Scientist: The target is a Flavobacterium toxin of the type II RelE/ParE family, and the binder is a nanobody, numbered sequentially along its chain.

Target: MKKKGYTLEIKEEARLDIFESYYYYSELNKDLGIRFLKYIESTITDITVNPEHYQIKRSPYREAIVSKFPFVVVYQFTGNAIIVFSVFNTWRNPSKKPL

Starting design: QVQLQESGGGLVQAGGSLRLSCAVSGSTYPIDIMDWYRQAPGKQRELVASLISGVGTKYADSVKGRFTITRDNAKNTVYLQMNSLKPEDTAVYYCHAYNLLGPYLGGDSEYWGQGTQVTVSS

A model of the two together, with the target as the first chain:
Amino acid sequence: MKKKGYTLEIKEEARLDIFESYYYYSELNKDLGIRFLKYIESTITDITVNPEHYQIKRSPYREAIVSKFPFVVVYQFTGNAIIVFSVFNTWRNPSKKPL
Amino acid sequence: QVQLQESGGGLVQAGGSLRLSCAVSGSTYPIDIMDWYRQAPGKQRELVASLISGVGTKYADSVKGRFTITRDNAKNTVYLQMNSLKPEDTAVYYCHAYNLLGPYLGGDSEYWGQGTQVTVSS
């Protein structure tokens, strides 16, 4: 049963991060793009179930690690709202993280 | 429930054209990704063309310049215009849809059509 009471917003920048990475992985392997999307989806679901589970890395932002892929989901939980700001490739230079 | 129905396949001579359609029904929210995949006998399924809402379109190198993916929002239909067809394009073509928030909204994230056969004769 899905968690109720929290709102979820995915910022356009995060949506673009996800789908540009989907293109990248799909070119490498026909199944890899779809697998990437499923792990992102699982990570967002875990956030919605327990938004305070993941560590605040740079206040007020939390980072949820994406299993099997070198990505983190950067989000904020305030009041009853979950806002996903970016999906960052952890193999990139951390100084390029948008938050 | 989201359902995808492909149509427009058939037999065509090399150098000819076909237009595939994928009618989308049962969606109560925008679909993030609409793709065409194909699978030739004995081969693995491969991505042919993608249309990502807000991002753009992408094509496999083998079809670039010959195939065009488009969307008619009024008809909720995605098309694959296939020109300059080659025998190597012979495959079952599948429409694929993805929505990131589907499971959050009580649905699935991924949907596949049943496929439509395209046969290009020399």
């Amino acid at each position: 049963m899905k968690k109720k009471g929290y709102t979820l917003e995915i910022k356009e920048e995060a949506r673009l991060d996800i789908f540009e990475s989907y293109y990248y992985y799909s070119e490498l392997n026909k199944d890899l793009g779809i697998r990437f999307l499923k792990y992102i989806e699982s990570t967002i679901t875990d956030i919605t179930v327990n938004p305070e589970h993941y560590q605040i890395k740079r206040s007020p932002y939390r980072e949820a690690i994406v299993s099997k892929f070198p990505f983190v989901v950067v989000y904020q939980f305030t009041g009853n709202a979950i806002i996903v700001f970016s999906v960052f490739n952890t193999w990139r230079n951390p100084s390029k993280k948008p938050l | 429930q989201v359902q995808l129905q492909e149509s427009g396949g058939g037999l065509v001579q090399a150098g000819g054209s076909l237009r595939l359609s994928c009618a989308v029904s049962g969606s109560t929210y925008p679909i993030d990704i609409m793709d065409w995949y194909r699978q030739a006998p004995g081969k693995q399924r491969e991505l042919v063309a993608s249309l990502i809402s807000g991002v753009g379109t992408k094509y496999a190198d083998s079809v670039k310049g010959r195939f065009t993916i488009t969307r008619d929002n009024a008809k909720n239909t995605v098309y694959l215009q296939m020109n300059s067809l080659k025998p190597e394009d012979t495959a079952v073509y599948y429409c694929h849809a993805y929505n990131l928030l589907g499971p959050y909204l009580g649905g699935d994230s991924e949907y596949w059509g049943q496929g439509t056969q395209v046969t290009v004769s020399s």

How does the nanobody sit?

Colleague: All structures and outcomes here are computed predictions, unverified by measurement. The nanobody lies across the target's helices. In CDR1, Asp32 pairs with target Arg15, and Ile33 rests on target Phe19 and Tyr22. CDR2 covers target Leu16, Phe19 and Tyr23. CDR3 runs from target Leu37 and Glu41 to the strand bearing Leu8 and Ile10, and framework residues add contacts around target Lys30.

Scientist: Is the target predicted to be held more firmly with S53L+Y104N?

Colleague: Yes, more firmly, so this becomes the current lead. In CDR2, Ser53's backbone hydrogen bond to target Arg15 goes, and Leu53 only grazes target Phe19. In CDR3, Asn104 keeps none of the tyrosine's contacts with target Tyr6, Leu8 and Thr48. Elsewhere, binder Leu100 trades target Ile10 for Phe19, but the contacts don't readily explain the gain.

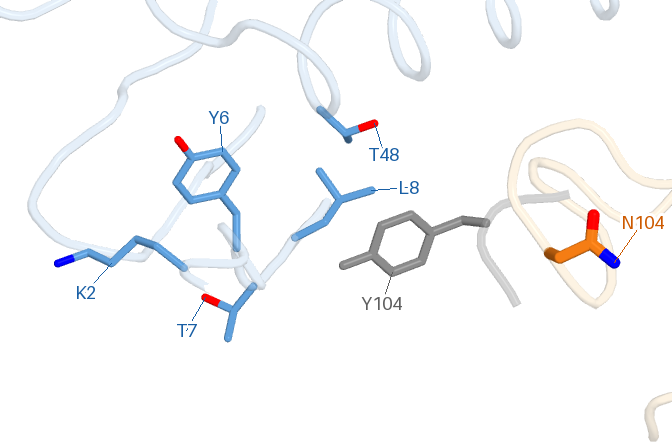
Y104N near target Tyr6, Leu8 and Thr48, with the old side chain gray, the new one orange and target residues blue. The close-ups each come from a single predicted structure, whose polar contacts are dashed; the text counts only contacts that most of the models share.

Scientist: Tell me what K58G+S109T does to predicted affinity.

Colleague: It lowers it sharply. Glycine removes CDR2 Lys58's salt bridge to target Glu20 and most of its packing on Tyr23. In CDR3, Thr109 touches target Glu41 without the serine's hydrogen bond. Losing either polar partner could be costly.

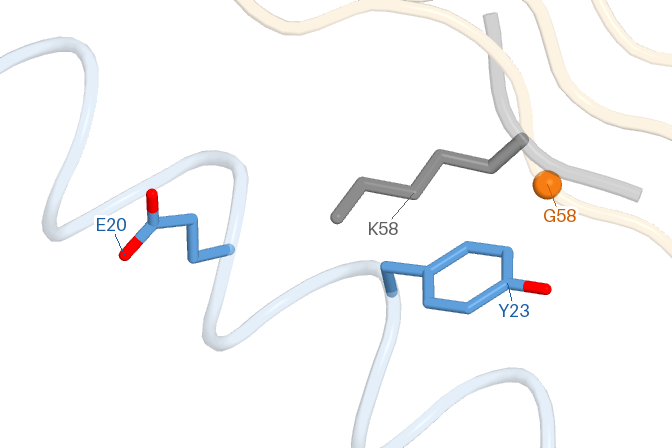
K58G beside target Glu20 and Tyr23.

Scientist: Suppose V55R+L105S were present. Would the model make this a poorer binder?

Colleague: No, about as good as before, and the current lead stays. In CDR2, Arg55 keeps the valine's contact with target Leu16 and adds a salt bridge to Glu20. In CDR3, Ser105 loses the leucine's packing on target Thr48. The effects may cancel, or both may be small.

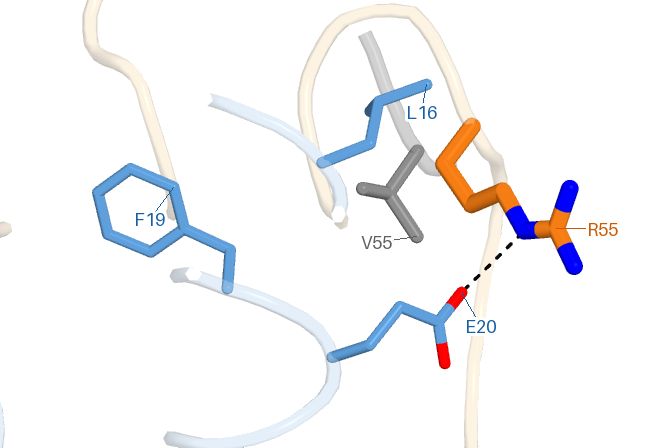
V55R with target Leu16, Phe19 and Glu20.

Scientist: Does G54L+Y98L+L101W make the binder stick better in the prediction?

Colleague: No, much worse, and the model cannot place it reliably. Binder Gly54 only brushes the target, but in CDR3, Tyr98 hydrogen-bonds to target Glu41 and Leu101 fits against Glu41 and Ile44. Losing the hydroxyl or crowding in a tryptophan might be responsible.

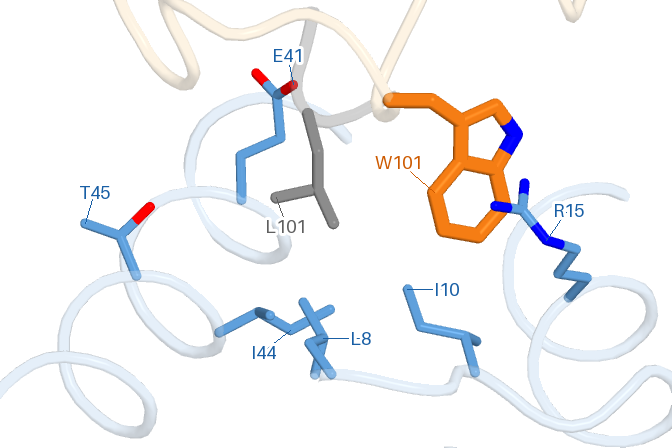
L101W among target Ile10, Glu41 and Ile44.

Scientist: I'm curious whether L53R+V55R+K58L gives firmer predicted binding than the current lead.

Colleague: No, about as firm, so it isn't kept. The pose shifts. Binder Arg53 pairs with target Glu12 but approaches the like-charged Arg15. Position 55 moves from target Leu16 to Glu20 and Tyr23, while Leu58 keeps target Tyr23 and loses the Glu20 salt bridge. The new charge pair may offset that loss.

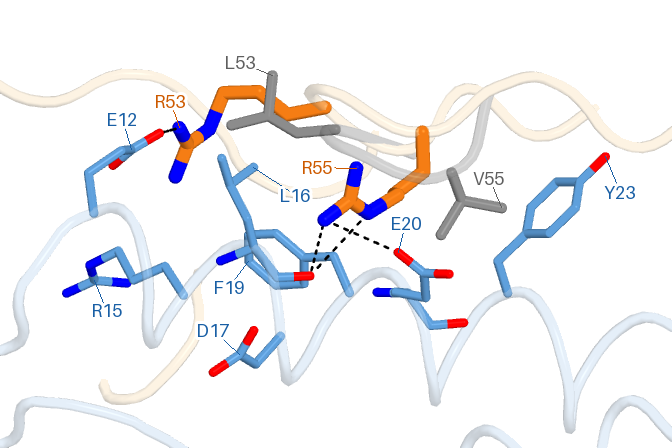
V55R+L53R near target Glu12, Arg15, Glu20 and Tyr23.

Scientist: What does I33D+Y59F+L101M do to computed affinity?

Colleague: It lowers it greatly, leaving no trustworthy pose. Aspartate puts a charge where binder Ile33 meets target Phe19 and Tyr22, a plausible penalty. Binder Tyr59 bonds to target Tyr23 through its backbone, which phenylalanine retains, while methionine could loosen position 101's fit against target Ile44.

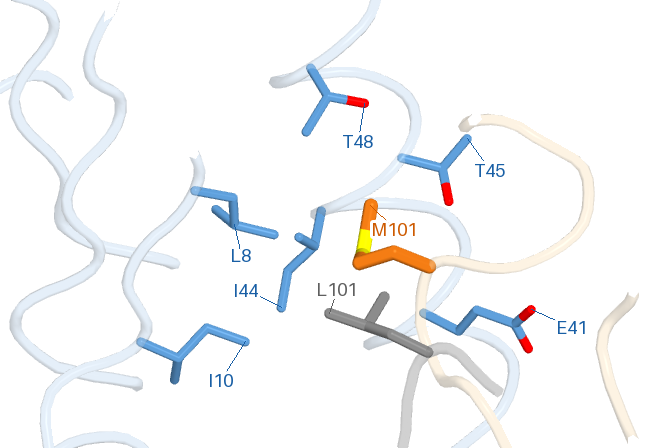
L101M near target Glu41 and Ile44.

Scientist: With D35V+L100Y+L101Q, would we expect a poorer binder?

Colleague: Yes, far poorer, with no dependable placement. Valine cannot make binder Asp35's hydrogen bond to target Tyr22. Tyrosine may overfill Leu100's place against target Ile18, Phe19 and Glu41, and glutamine brings a polar group to Leu101's contact with target Ile44.

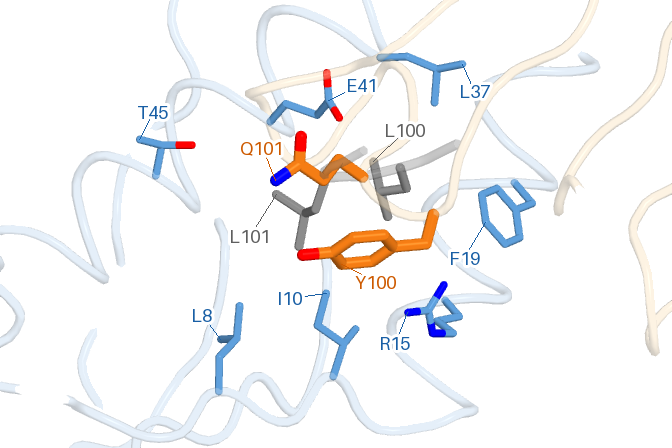
L100Y+L101Q near target Ile10, Phe19 and Glu41.

Scientist: Does D32S+S109V improve modelled binding?

Colleague: No, it makes it much worse, and the pose is uncertain. Serine lacks the charge for binder Asp32's salt bridge to target Arg15, and valine lacks the hydroxyl for Ser109's bond to target Glu41. Both steps altering position 109 fare badly, though each carries another suspect.

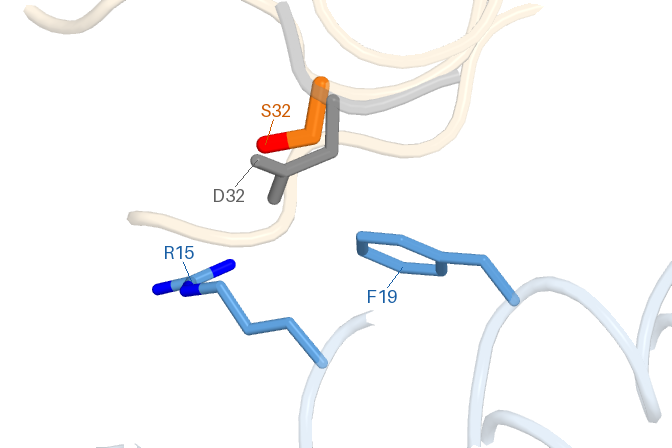
D32S beside target Arg15 and Phe19.

Scientist: Would I33T+G54R+L100W hold the target more firmly, by prediction?

Colleague: No, far less firmly, and in a different pose. Binder Arg54 finds target Glu13, Asp17 and Glu20, and Trp100 spreads from target Arg15 to Leu37. But Thr33 loses target Tyr22 and scarcely reaches Phe19. New salt bridges apparently don't make up for the disturbed fit.

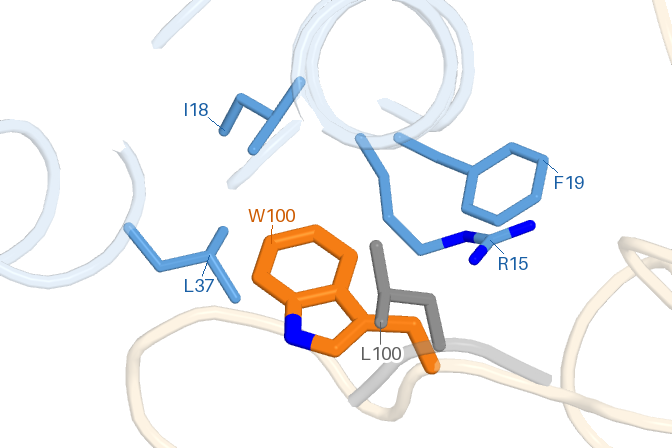
L100W with target Arg15, Ile18, Phe19 and Leu37.

Scientist: Tell me how G54L+N99Q+N104Y affects predicted affinity.

Colleague: It raises it, making this the current lead. Binder Leu54 packs on target Glu12, Arg15 and Leu16, where glycine offers little. The restored Tyr104 covers target Lys3, Leu8 and Thr48, while position 99 still only skims target Glu41. Binder Asp35 also switches from target Tyr22 to Lys30. Added packing at both ends probably helps, though the credit can't be divided.

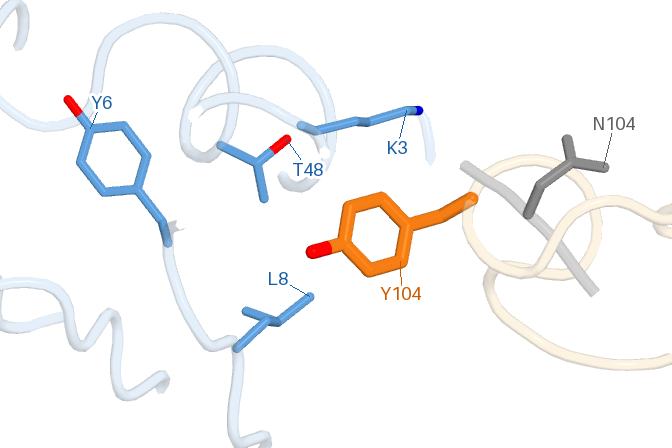
N104Y with target Lys3, Tyr6, Leu8 and Thr48.

Scientist: Suppose we had K58L+L100F. Would predicted binding be poorer?

Colleague: Yes, far poorer, and no pose is convincing. In the current lead, Lys58 bonds to target Ser26 and Glu27, which leucine cannot do. Yet an earlier step tolerates Leu58 alongside other mutations, so the larger ring at position 100, against target Phe19, is also suspect.

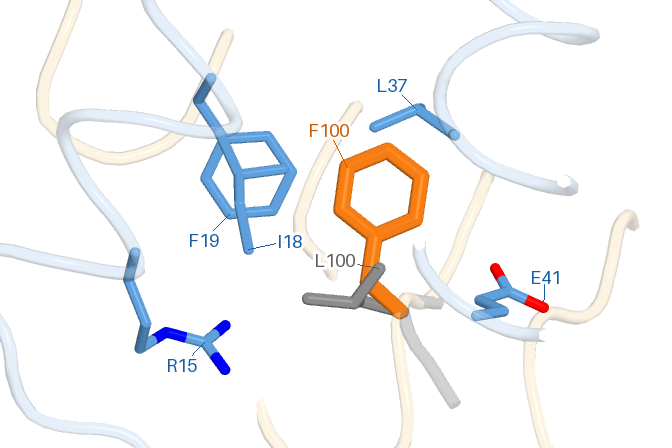
L100F near target Ile18, Phe19 and Glu41.

Scientist: Is I33T+D35Y expected to make the binder stick better?

Colleague: No, much worse. Binder Thr33 keeps target Phe19 but loses Tyr22. Binder Tyr35 hydrogen-bonds to that Tyr22, at the price of the salt bridge to target Lys30. One hydrogen bond seems a poor substitute for nonpolar packing and a charge pair.

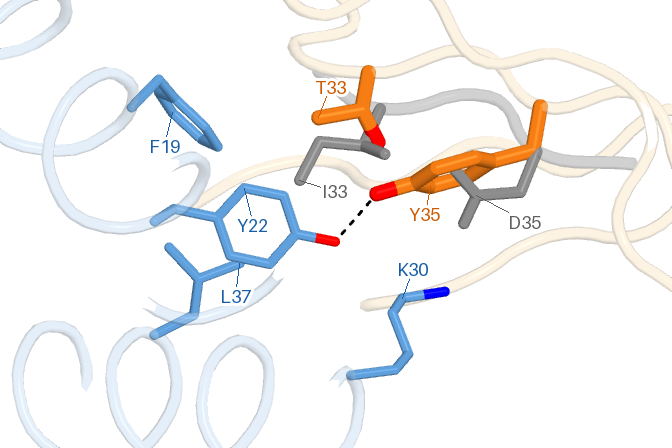
I33T+D35Y with target Phe19, Tyr22 and Lys30.

Scientist: Does I33H+Y98R+Y104L leave the target bound more firmly in the model?

Colleague: No, far less firmly, with no reliable pose. Histidine makes position 33 more polar against the target's rings. Arginine replaces Tyr98, which spans target Ile34, Leu37, Lys38 and Glu41, and may be repelled by that lysine. Leucine also removes binder Tyr104's ring from target Leu8.

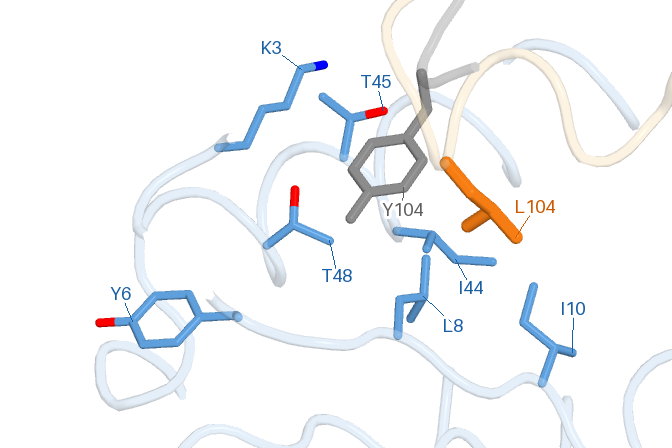
Y104L near target Lys3, Leu8 and Thr48.

Scientist: What happens to computed affinity with D35E+K58G+L101A?

Colleague: It falls steeply, and the binder sits differently. Binder Glu35 keeps target Lys30 and adds Tyr22, but Gly58 retains only a backbone bond to target Tyr23, and Ala101 loses target Ile10, Glu41 and Ile44. The two shortened side chains are the likelier causes.

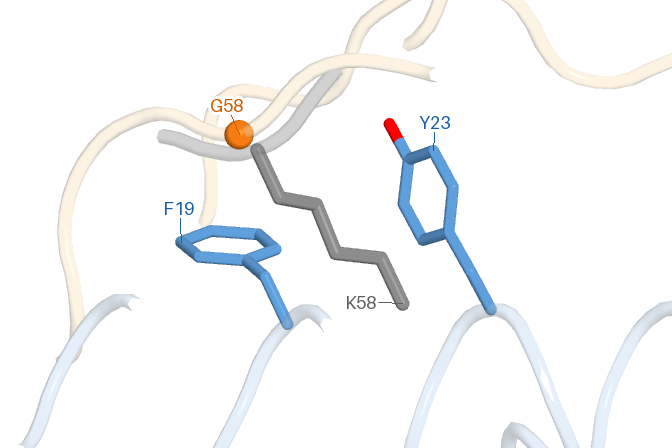
K58G near target Phe19 and Tyr23.

Scientist: Would L100F+L101I+Y104G be predicted to make a poorer binder?

Colleague: Yes, a far poorer one, in an altered pose. Binder Phe100 leaves target Phe19 for Leu37 and Lys38, while Ile101 and Gly104 make no lasting contact. CDR3 seems to lose its hold on the target's strand.

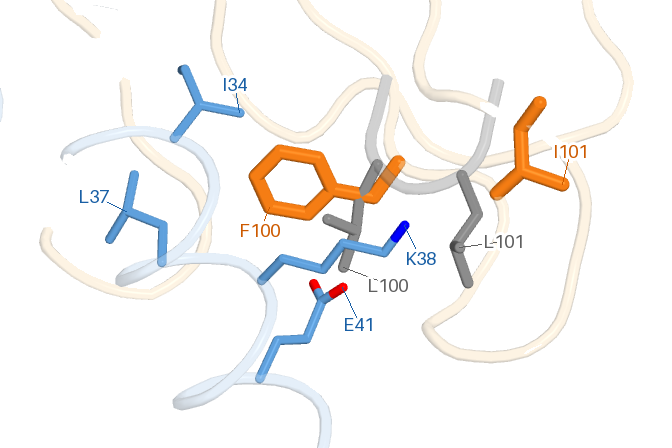
L100F+L101I near target Leu37, Lys38 and Glu41.

Scientist: Does I52Y+L101G help the binder stick, as modelled?

Colleague: No, binding is much worse and the placement doubtful. In CDR2, Ile52 nestles among target Phe19, Tyr22 and Tyr23, where tyrosine may be too large. Glycine strips away the side chain that binder Leu101 lays on target Ile10 and Ile44.

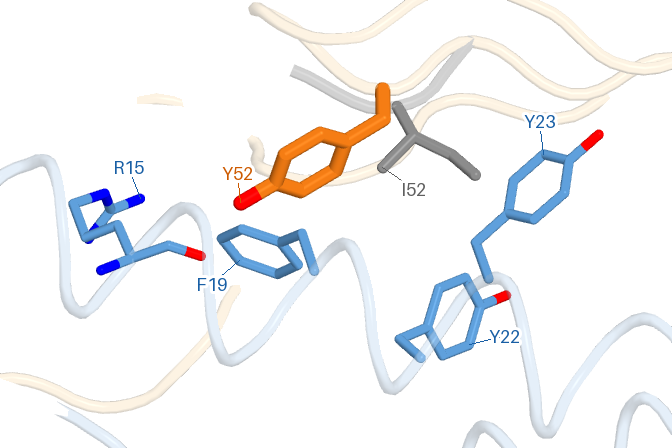
I52Y among target Phe19, Tyr22 and Tyr23.

Scientist: I'm curious whether L100I+Y104F gives a firmer predicted hold.

Colleague: No, about as firm, so the current lead stands. Binder Ile100 keeps target Phe19 and trades Glu41 for Ile18. Phe104 keeps target Leu8 and Thr48, trading Lys3 for Ile44 and Thr45. Similar size and nonpolar character seem sufficient, and the tyrosine's hydroxyl looks dispensable.

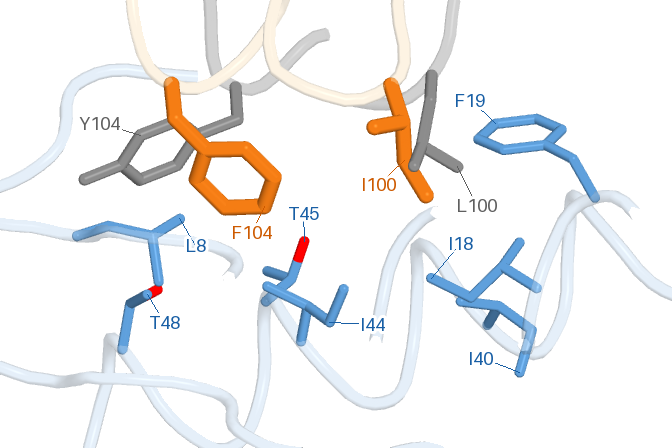
Y104F+L100I with target Leu8, Ile18, Phe19 and Thr48.

Scientist: Tell me what I33V+L54F+L101I does to predicted affinity.

Colleague: It lowers it. Binder Val33 still meets target Phe19 and Tyr22, but Phe54 loses target Glu12 and Arg15 and merely brushes Leu16. Of the leucine's partners, Ile101 keeps only target Ile10. Shape apparently matters at these two positions, beyond being hydrophobic.

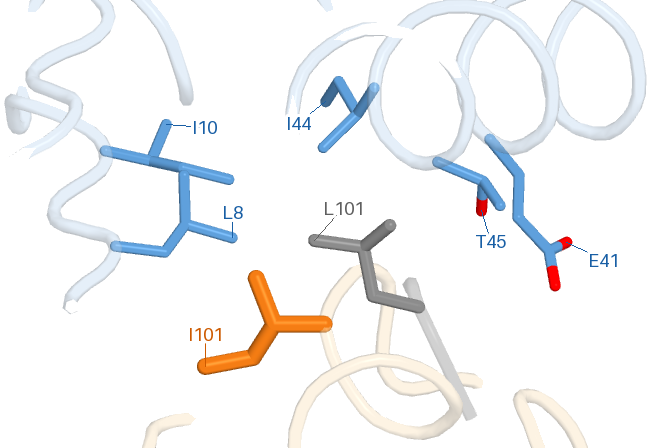
L101I near target Ile10, Glu41 and Ile44.

Scientist: Which design comes out best, and what does this target want?

Colleague: The best carries S53L+G54L+N99Q, with Tyr104 restored. It is predicted to bind far better than the start, with a confidently modelled interface.

Final design: QVQLQESGGGLVQAGGSLRLSCAVSGSTYPIDIMDWYRQAPGKQRELVASLILLVGTKYADSVKGRFTITRDNAKNTVYLQMNSLKPEDTAVYYCHAYQLLGPYLGGDSEYWGQGTQVTVSS

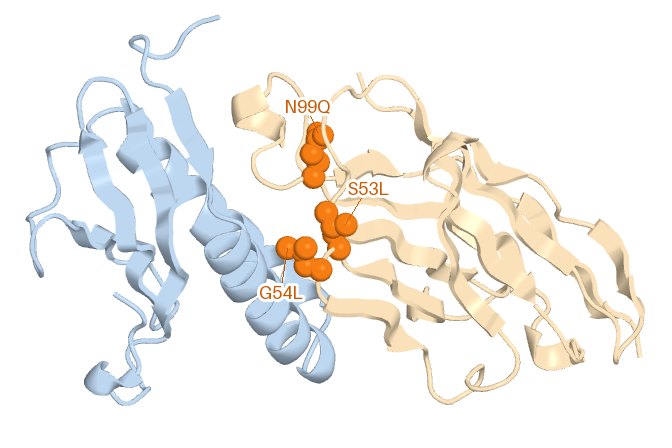
The final complex, with the target pale blue, the binder pale orange and side chains differing from the start as orange spheres.

Colleague: Mutations always come in groups here, so single-position lessons are inferences. The predictions favor aliphatic side chains on the target's aromatic patch: binder Ile33, Ile52 and Val55 across Phe19, Tyr22 and Tyr23, with Leu54 beside target Leu16. In CDR3 they favor Tyr98 against target Leu37 and Glu41, leucine or isoleucine at 100, leucine at 101 against target Ile10 and Ile44, and an aromatic ring at 104 on target Leu8 and Thr48.

Around that packing, they favor complementary polar partners: binder Asp32 for target Arg15, Asp35 for Lys30, Lys58 for Glu27, Ser109 for Glu41 and Glu110 for Lys38. They disfavor polar residues at binder position 33, aromatics at 100, glycine at 58, replacing Tyr98 or Leu101, and trading a close fit for extra salt bridges.